# Minibinder design against a Caballeronia DUF3280 protein

The target is a DUF3280 domain-containing protein from an unclassified Caballeronia.

Target sequence: MAATRSIAVIDCTLIDDNASYNDADTNRTQQARVVLISDDLRAQLRDRQLFRVADNAPASAMIAQLTAAQNMNACNGCERQVGRKLGVERVGVCWVQKVSNLIININLRVEEVESGKTVFERSVDIRGNTDLSWRRGVKALVDRLADDPDATR

Starting minibinder: YNPDRRFSREELRRYLREHAEYYARQLAEAERRGDRDLLRRILREYRNDIRVLLRRSPRDDDAFFRAVRRIVDSDNDEDMIEFLRALLA

A model of the two together, with the target as the first chain:
């Protein structure tokens, strides 16, 4: 049986076109949801044995610094620094794009840390702004990873 | 997603109908509960979603999209409900 690749999965970020119009409760709920689905993504990758998911704690200061300076999904490979710091083979970058409460997508890109090669990149539509709908989106992403042996080997 | 991409007229009409369907279910629940504050919040969210959609409208506005813009800008909850129902009729 082939060895399971190691991965660091950085917390998902939220790009919300309506952030300035949202009340504080909506913004707080969405940020909590981002954290919840980030943990759910890592848990599902572990539970299905798709990757050995690293603890991000040793890189937490680096992640905070990088996230404060730039958008992790578009940072000219800064996410690979996290992967190198943690000594992993793969790095996962996740972001949620909200256009409206009905037009939302969740995105996952997985890269080889050493080469920078993208081995998986998918977007899944989310048809609602609830914990359940976002978790279903994460499940759909993980299902696509599970069906893609080139992404996981 | 491209933040600069405009929707075609067909796409925008489809999205407006889809949002009406989504919000109609929520409005029906708020009415069953007799929860006036929830109803107002739902209509505010619906109005905000329409604004986002219209920012991506085709540059050649037609009369329908101008009428939608007027309804959204009117801040009239009954007009918003009538508009939603008209889309679903």
């Amino acid at each position: 049986m082939a060895a399971t690749r190691s991965i660091a999965v950085i917390d998902c970020t939220l790009i919300d076109d309506n952030a300035s119009y949202n009340d504080a409760d909506t913004n707080r709920t969405q940020q909590a949801r981002v954290v919840l689905i980030s943990d759910d993504l890592r848990a599902q990758l572990r539970d299905r044995q798709l990757f050995r998911v690293a603890d991000n704690a040793p890189a937490s200061a680096m992640i905070a610094q990088l996230t404060a300076a730039q958008n992790m999904n578009a940072c000219n490979g800064c996410e690979r620094q996290v992967g190198r710091k943690l000594g992993v083979e793969r790095v996962g970058v996740c972001w949620v794009q909200k256009v409206s409460n009905l037009i939302i997508n969740i995105n996952l890109r997985v890269e080889e840390v050493e080469s920078g090669k993208t081995v998986f990149e998918r977007s899944v539509d989310i048809r609602g702004n609830t914990d359940l709908s976002w978790r279903r989106g994460v499940k759909a992403l993980v299902d696509r990873l599970a069906d893609d042996p080139d992404a996981t080997r | 997603y491209n933040p600069d991409r405009r929707f075609s007229r067909e796409e925008l009409r489809r999205y407006l109908r889809e949002h009406a369907e989504y919000y109609a279910r929520q409005l029906a629940e708020a009415e069953r509960r007799g929860d006036r504050d929830l109803l107002r919040r739902i209509l505010r969210e619906y109005r905000n979603d329409i604004r986002v959609l219209l920012r991506r409208s085709p540059r050649d506005d037609d009369a329908f999209f101008r009428a939608v813009r007027r309804i959204v800008d009117s801040d009239n909850d009954e007009d918003m409900i009538e508009f939603l129902r008209a889309l679903l009729a």

All structures and outcomes here are computed predictions, not laboratory measurements.

## Around target L102 and I103

The binder bearing H19V is predicted to engage the target far less tightly than the template (the best design so far, here the starting one). Binder H19, in helix 1, hydrogen-bonds to target S100 and rests against S100, L102 and I103. Valine is shorter and cannot make that bond, which may explain the loss, but the variant has no reliable modelled pose to inspect.

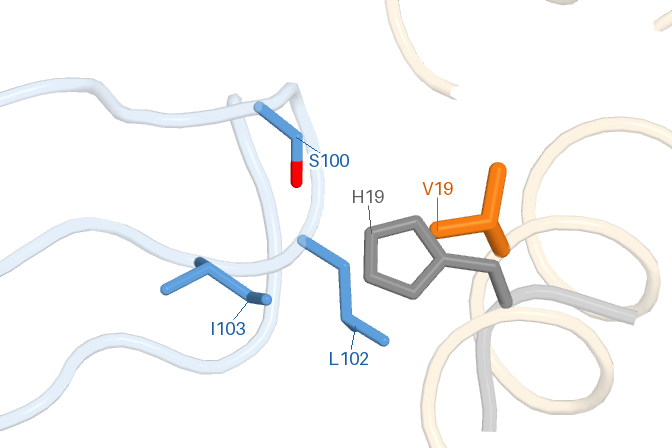
H19V with target S100, L102 and I103; close-ups show the old side chain in gray, the new one in orange and target residues in blue. Here and below, any dashes link polar atoms that lie close in one sampled model; the text goes by what most predictions agree on, which may be fewer bonds.

With E18D in place, the binder roughly matches the template in predicted affinity. Binder E18, also in helix 1, forms a salt bridge with target R127, whereas the shorter aspartate only grazes R127 and L102. Either the bridge is worth little, or a new hydrogen bond from binder R55 to target Y21 offsets its loss. The template keeps E18.

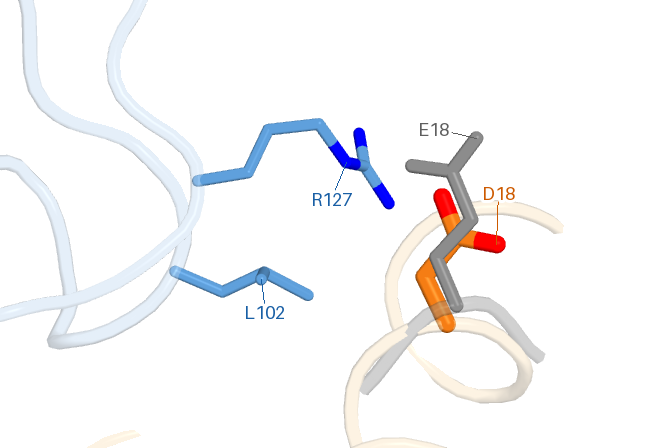
E18D with target L102 and R127.

The computed verdict on H19R is a large loss in affinity, and the variant is dropped. Arginine can donate hydrogen bonds, but it is long, flexible and charged, and probably a poor replacement for a compact ring lying against target L102 and I103. No dependable pose emerges to show how it would sit.

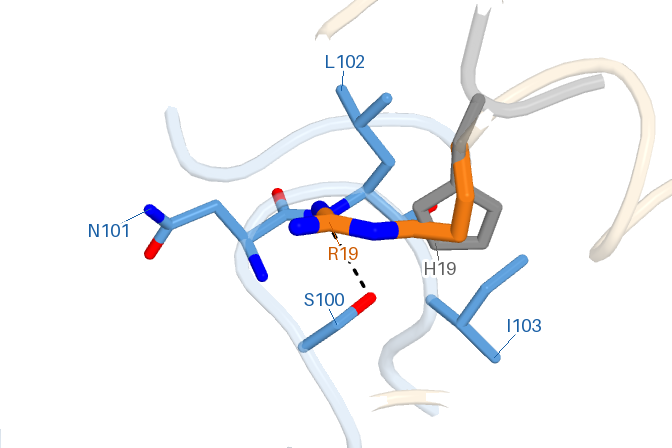
H19R with target S100, N101, L102 and I103.

For the L53D variant, predicted binding deteriorates sharply, so the leucine stays. Binder L53, in helix 2, makes only glancing contact with target I103, too little to explain the result, and the variant's placement is uncertain. A charge at this hydrophobic position may disturb the binder's own packing or be costly to bury near I103.

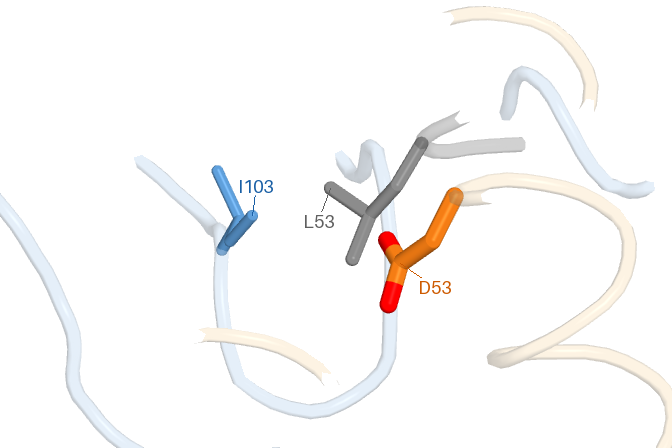
L53D with target I103.

## Around target V99

R56L has no appreciable effect on predicted binding and is not kept. In the template, binder R56 of helix 2 just brushes target D17, and leucine instead brushes target V99. One marginal contact replaces another, so the charge seems to matter little in this setting.

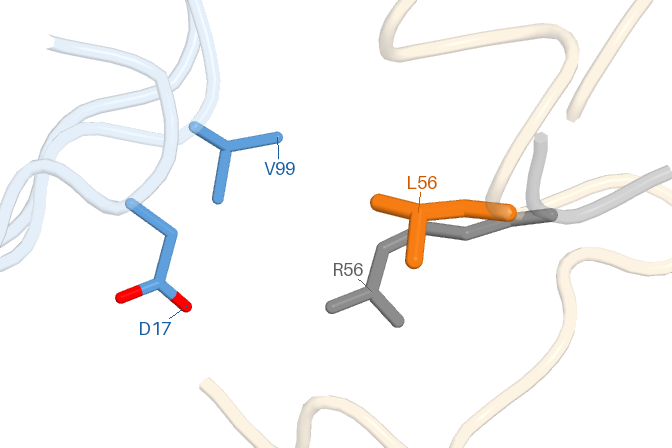
R56L with target D17 and V99.

Introducing P3L into the binder raises its predicted affinity, and this variant becomes the template. Binder P3, in the N-terminal loop, has no lasting contact with the target. Leucine reaches the strand residues Q97, V99, I103 and N105, and covering the two hydrophobic ones is a plausible source of the gain. Elsewhere, binder D4 gains a hydrogen bond to target Q97 and binder V52 meets target D17, while binder E45 loses its hydrogen bond to target N101.

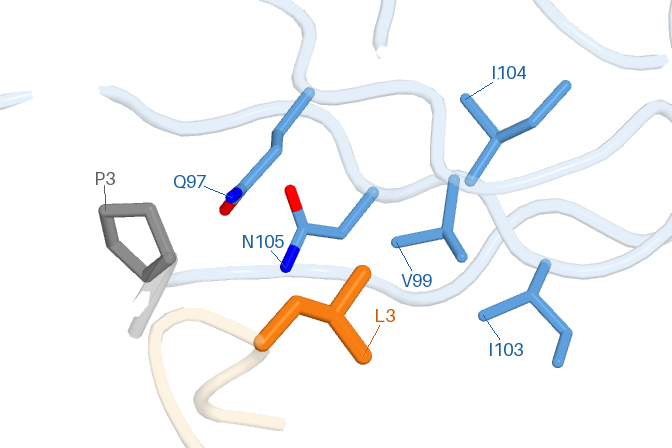
P3L with target Q97, V99, I103, I104 and N105, the old binder laid onto the new pose.

## Target Y21 and the I103 patch

The binder bearing N48F is expected to engage the target about as tightly as the template, which stays unchanged. Binder N48, in helix 2, lies against target Y21, and phenylalanine extends that contact to target N18. However, binder D4 loses its bond to target Q97, binder R44 its salt bridge with target D23, and binder R51 its contact with Y21. These losses may cancel any benefit from the ring.

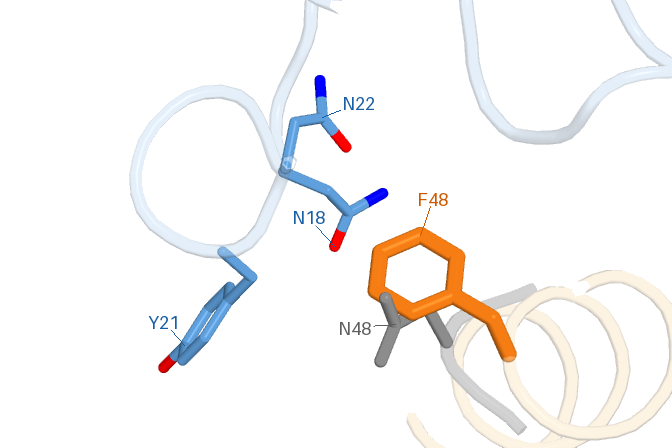
N48F with target N18, Y21 and N22.

With Y15M in place, the binder is predicted to perform about as well as the template, and tyrosine is retained. Both side chains pack against target I103 from helix 1. Hydrophobic contact appears to be enough here, with no evident need for the ring or its hydroxyl.

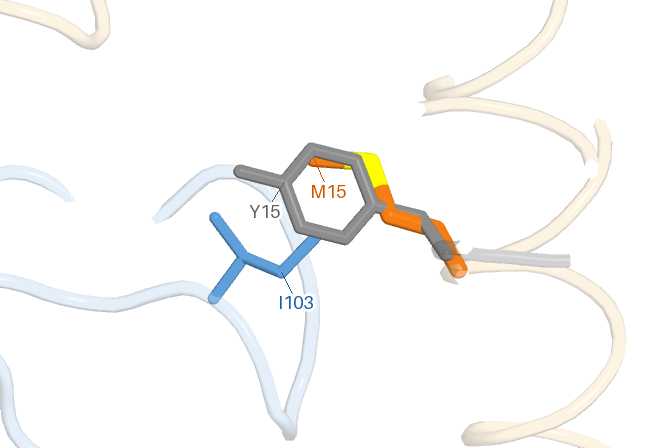
Y15M with target I103.

The prediction for H19L is a steep drop in affinity, and the template keeps histidine. Leucine barely reaches target S100 and L102, giving up both the hydrogen bond to S100 and the packing on I103. Binder Y1 picks up contacts with target I103, I104 and the L102 backbone, but these do not make up the difference. Taken with valine and arginine, this suggests that the site needs histidine's combination of shape and hydrogen bonding.

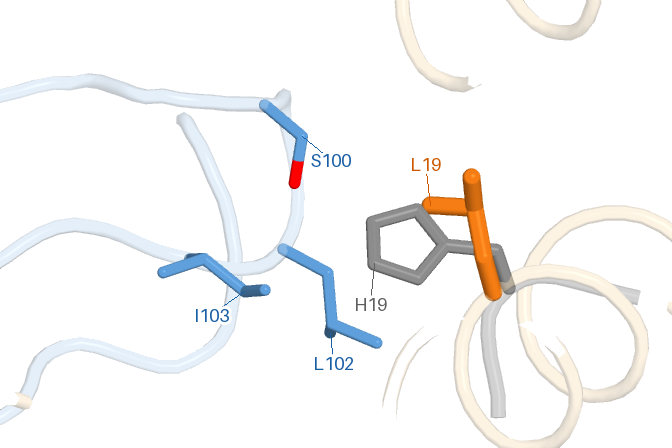
H19L with target S100, L102 and I103.

## Opposite target D17 and N18

For the V52E variant, modelled binding falls off heavily, and the substitution is discarded. Binder V52, in helix 2, sits against target D17, N18, Y21 and V99. Glutamate keeps only the V99 packing and brings a negative charge close to D17, so repulsion is a likely cause.

The wider interface shifts too. Binder R56 loses the salt bridge it makes with D17 in the current template, binder H19 stops packing on target S100, and binder D4 loses its bond to target Q97. New contacts from binder Y22 and E45 do not compensate.

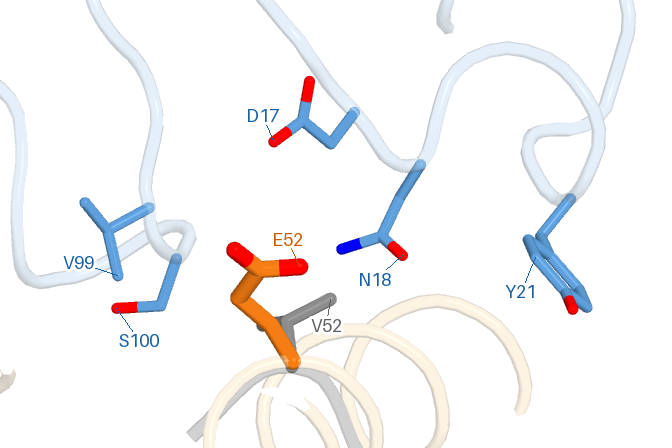
V52E with target D17, N18, Y21, V99 and S100.

V52G improves predicted binding and is carried forward alongside P3L. Glycine has no side chain and hardly contacts target D17, N18 or V99. However, the backbone of binder N48 now hydrogen-bonds to N18, and binder R55 settles against D17. Removing bulk may let helix 2 fit this target loop better, outweighing both the lost packing and glycine's usual cost to helix stability.

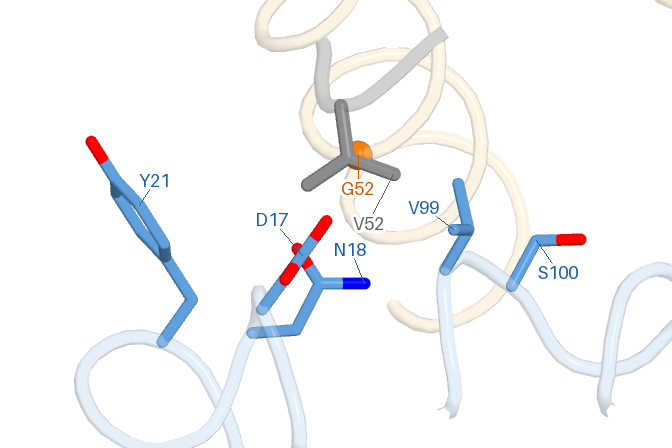
V52G with target D17, N18, Y21, V99 and S100.

## The target's N101–L102 loop

Introducing E18I into the binder leaves its predicted affinity about the same, so glutamate remains. In this template, binder E18 no longer bridges to target R127 and only skims target L102, as does isoleucine. Together with E18D, this suggests a peripheral position where charge counts for little.

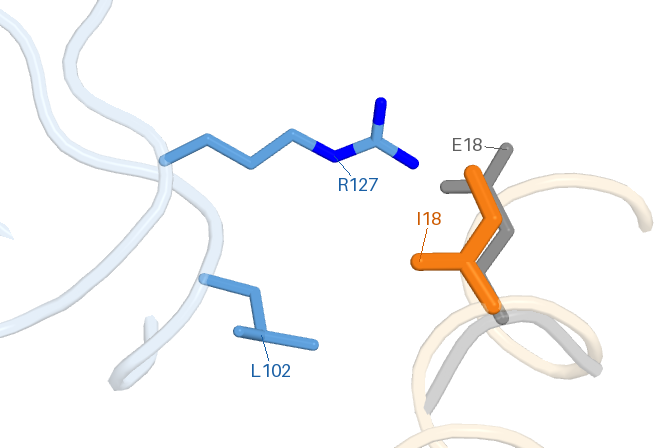
E18I with target L102 and R127.

The binder bearing E45D is computed to hold the target about as tightly as the template and is not adopted. Both acids, in helix 2, have only faint contact with target N101. Shortening the side chain preserves its charge and apparently sacrifices little.

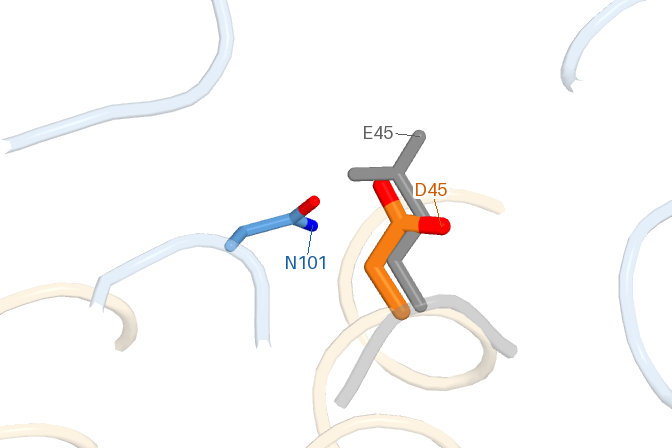
E45D with target N101.

With D49Y in place, the binder falls far below the template in predicted affinity, and aspartate is kept. Binder D49, in helix 2, fits against target S100 and N101 and hydrogen-bonds to the N101 backbone. A small carboxylate is well suited to accepting a bond from a loop's backbone amide. Tyrosine probably loses that bond and crowds the loop, although the variant gives no trustworthy pose to confirm this.

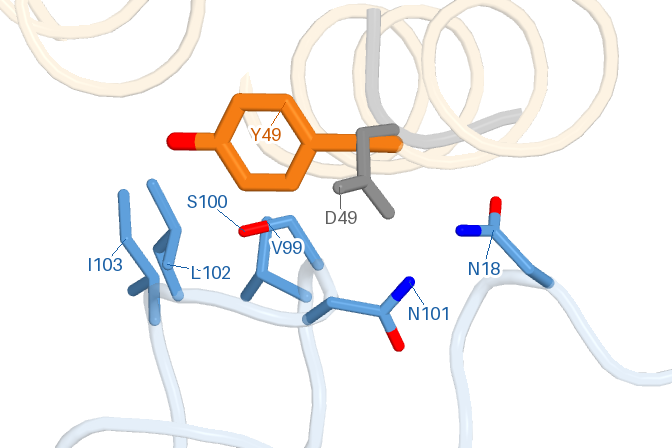
D49Y with target N18, V99, S100, N101, L102 and I103, the variant laid onto the earlier design's pose.

## Between target D17 and V99

The computed result for R56K is a gain in affinity, and the variant becomes the template. Binder R56 here forms a salt bridge with target D17 and lies against target V99. Lysine keeps the V99 contact without the bridge, while binder N48 gains a hydrogen bond to target N22. The slimmer side chain may let helix 2 settle differently, but the contacts do not fully explain the gain. The earlier neutral result for R56L came before P3L and V52G, so it is not a direct comparison of leucine with lysine.

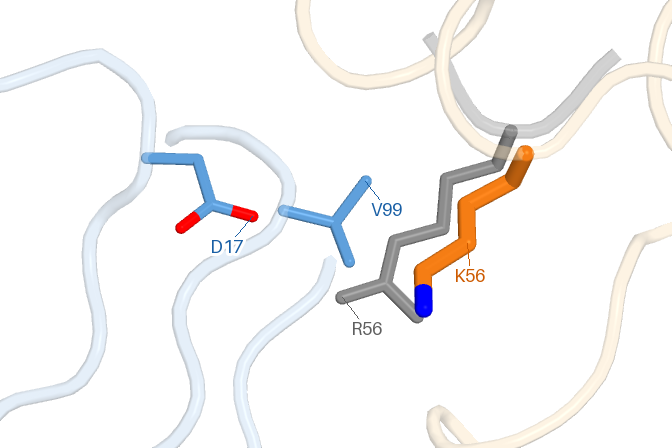
R56K with target D17 and V99.

## The resulting design

The best design overall is P3L+V52G+R56K. It is predicted to bind far better than the starting design, with a confidently modelled interface.

Final sequence: YNLDRRFSREELRRYLREHAEYYARQLAEAERRGDRDLLRRILREYRNDIRGLLRKSPRDDDAFFRAVRRIVDSDNDEDMIEFLRALLA

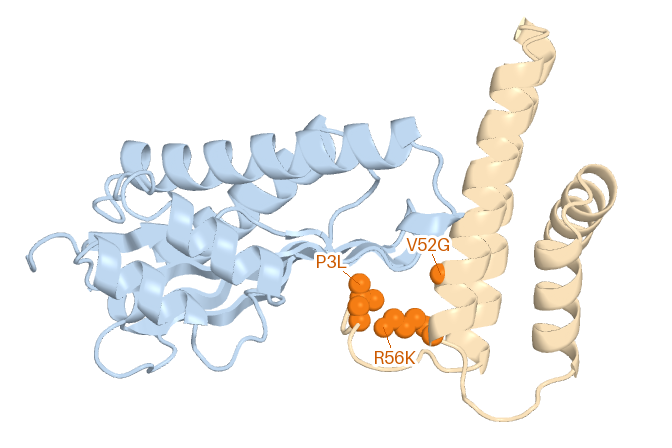
The whole final complex, with the target in pale blue, the binder in pale orange and side chains that differ from the start as orange spheres.

## What the target wants from a binder

The predictions favor compact, hydrogen-bonding side chains against the target's S100–I103 stretch. Binder H19 bonds to S100 while covering L102 and I103, and binder D49 bonds to the N101 backbone. Valine, leucine or arginine at 19 and tyrosine at 49 are best avoided. Binder Y22 and Y23 also contact this loop, though neither is tested by substitution.

On the target strands around V99 and I103, the predictions favor hydrophobic cover: leucine at binder position 3, and tyrosine or methionine at 15. Binder L53 should stay despite its sparse target contact, since aspartate there is heavily penalized.

Opposite target D17 and N18, the predictions favor glycine at binder position 52 and strongly disfavor glutamate. In that setting, lysine is preferred to arginine at 56. In the final model, binder N48, R51 and R55 cover target D17, N18, Y21 and N22 between them, and an aromatic ring at 48 brings no predicted benefit when tried.

Binder positions 18 and 45 tolerate the substitutions tested. Salt bridges to target R127 or D17 can be lost without a net predicted cost, so the fit of the neighbouring contacts appears to matter more than preserving these charge pairs.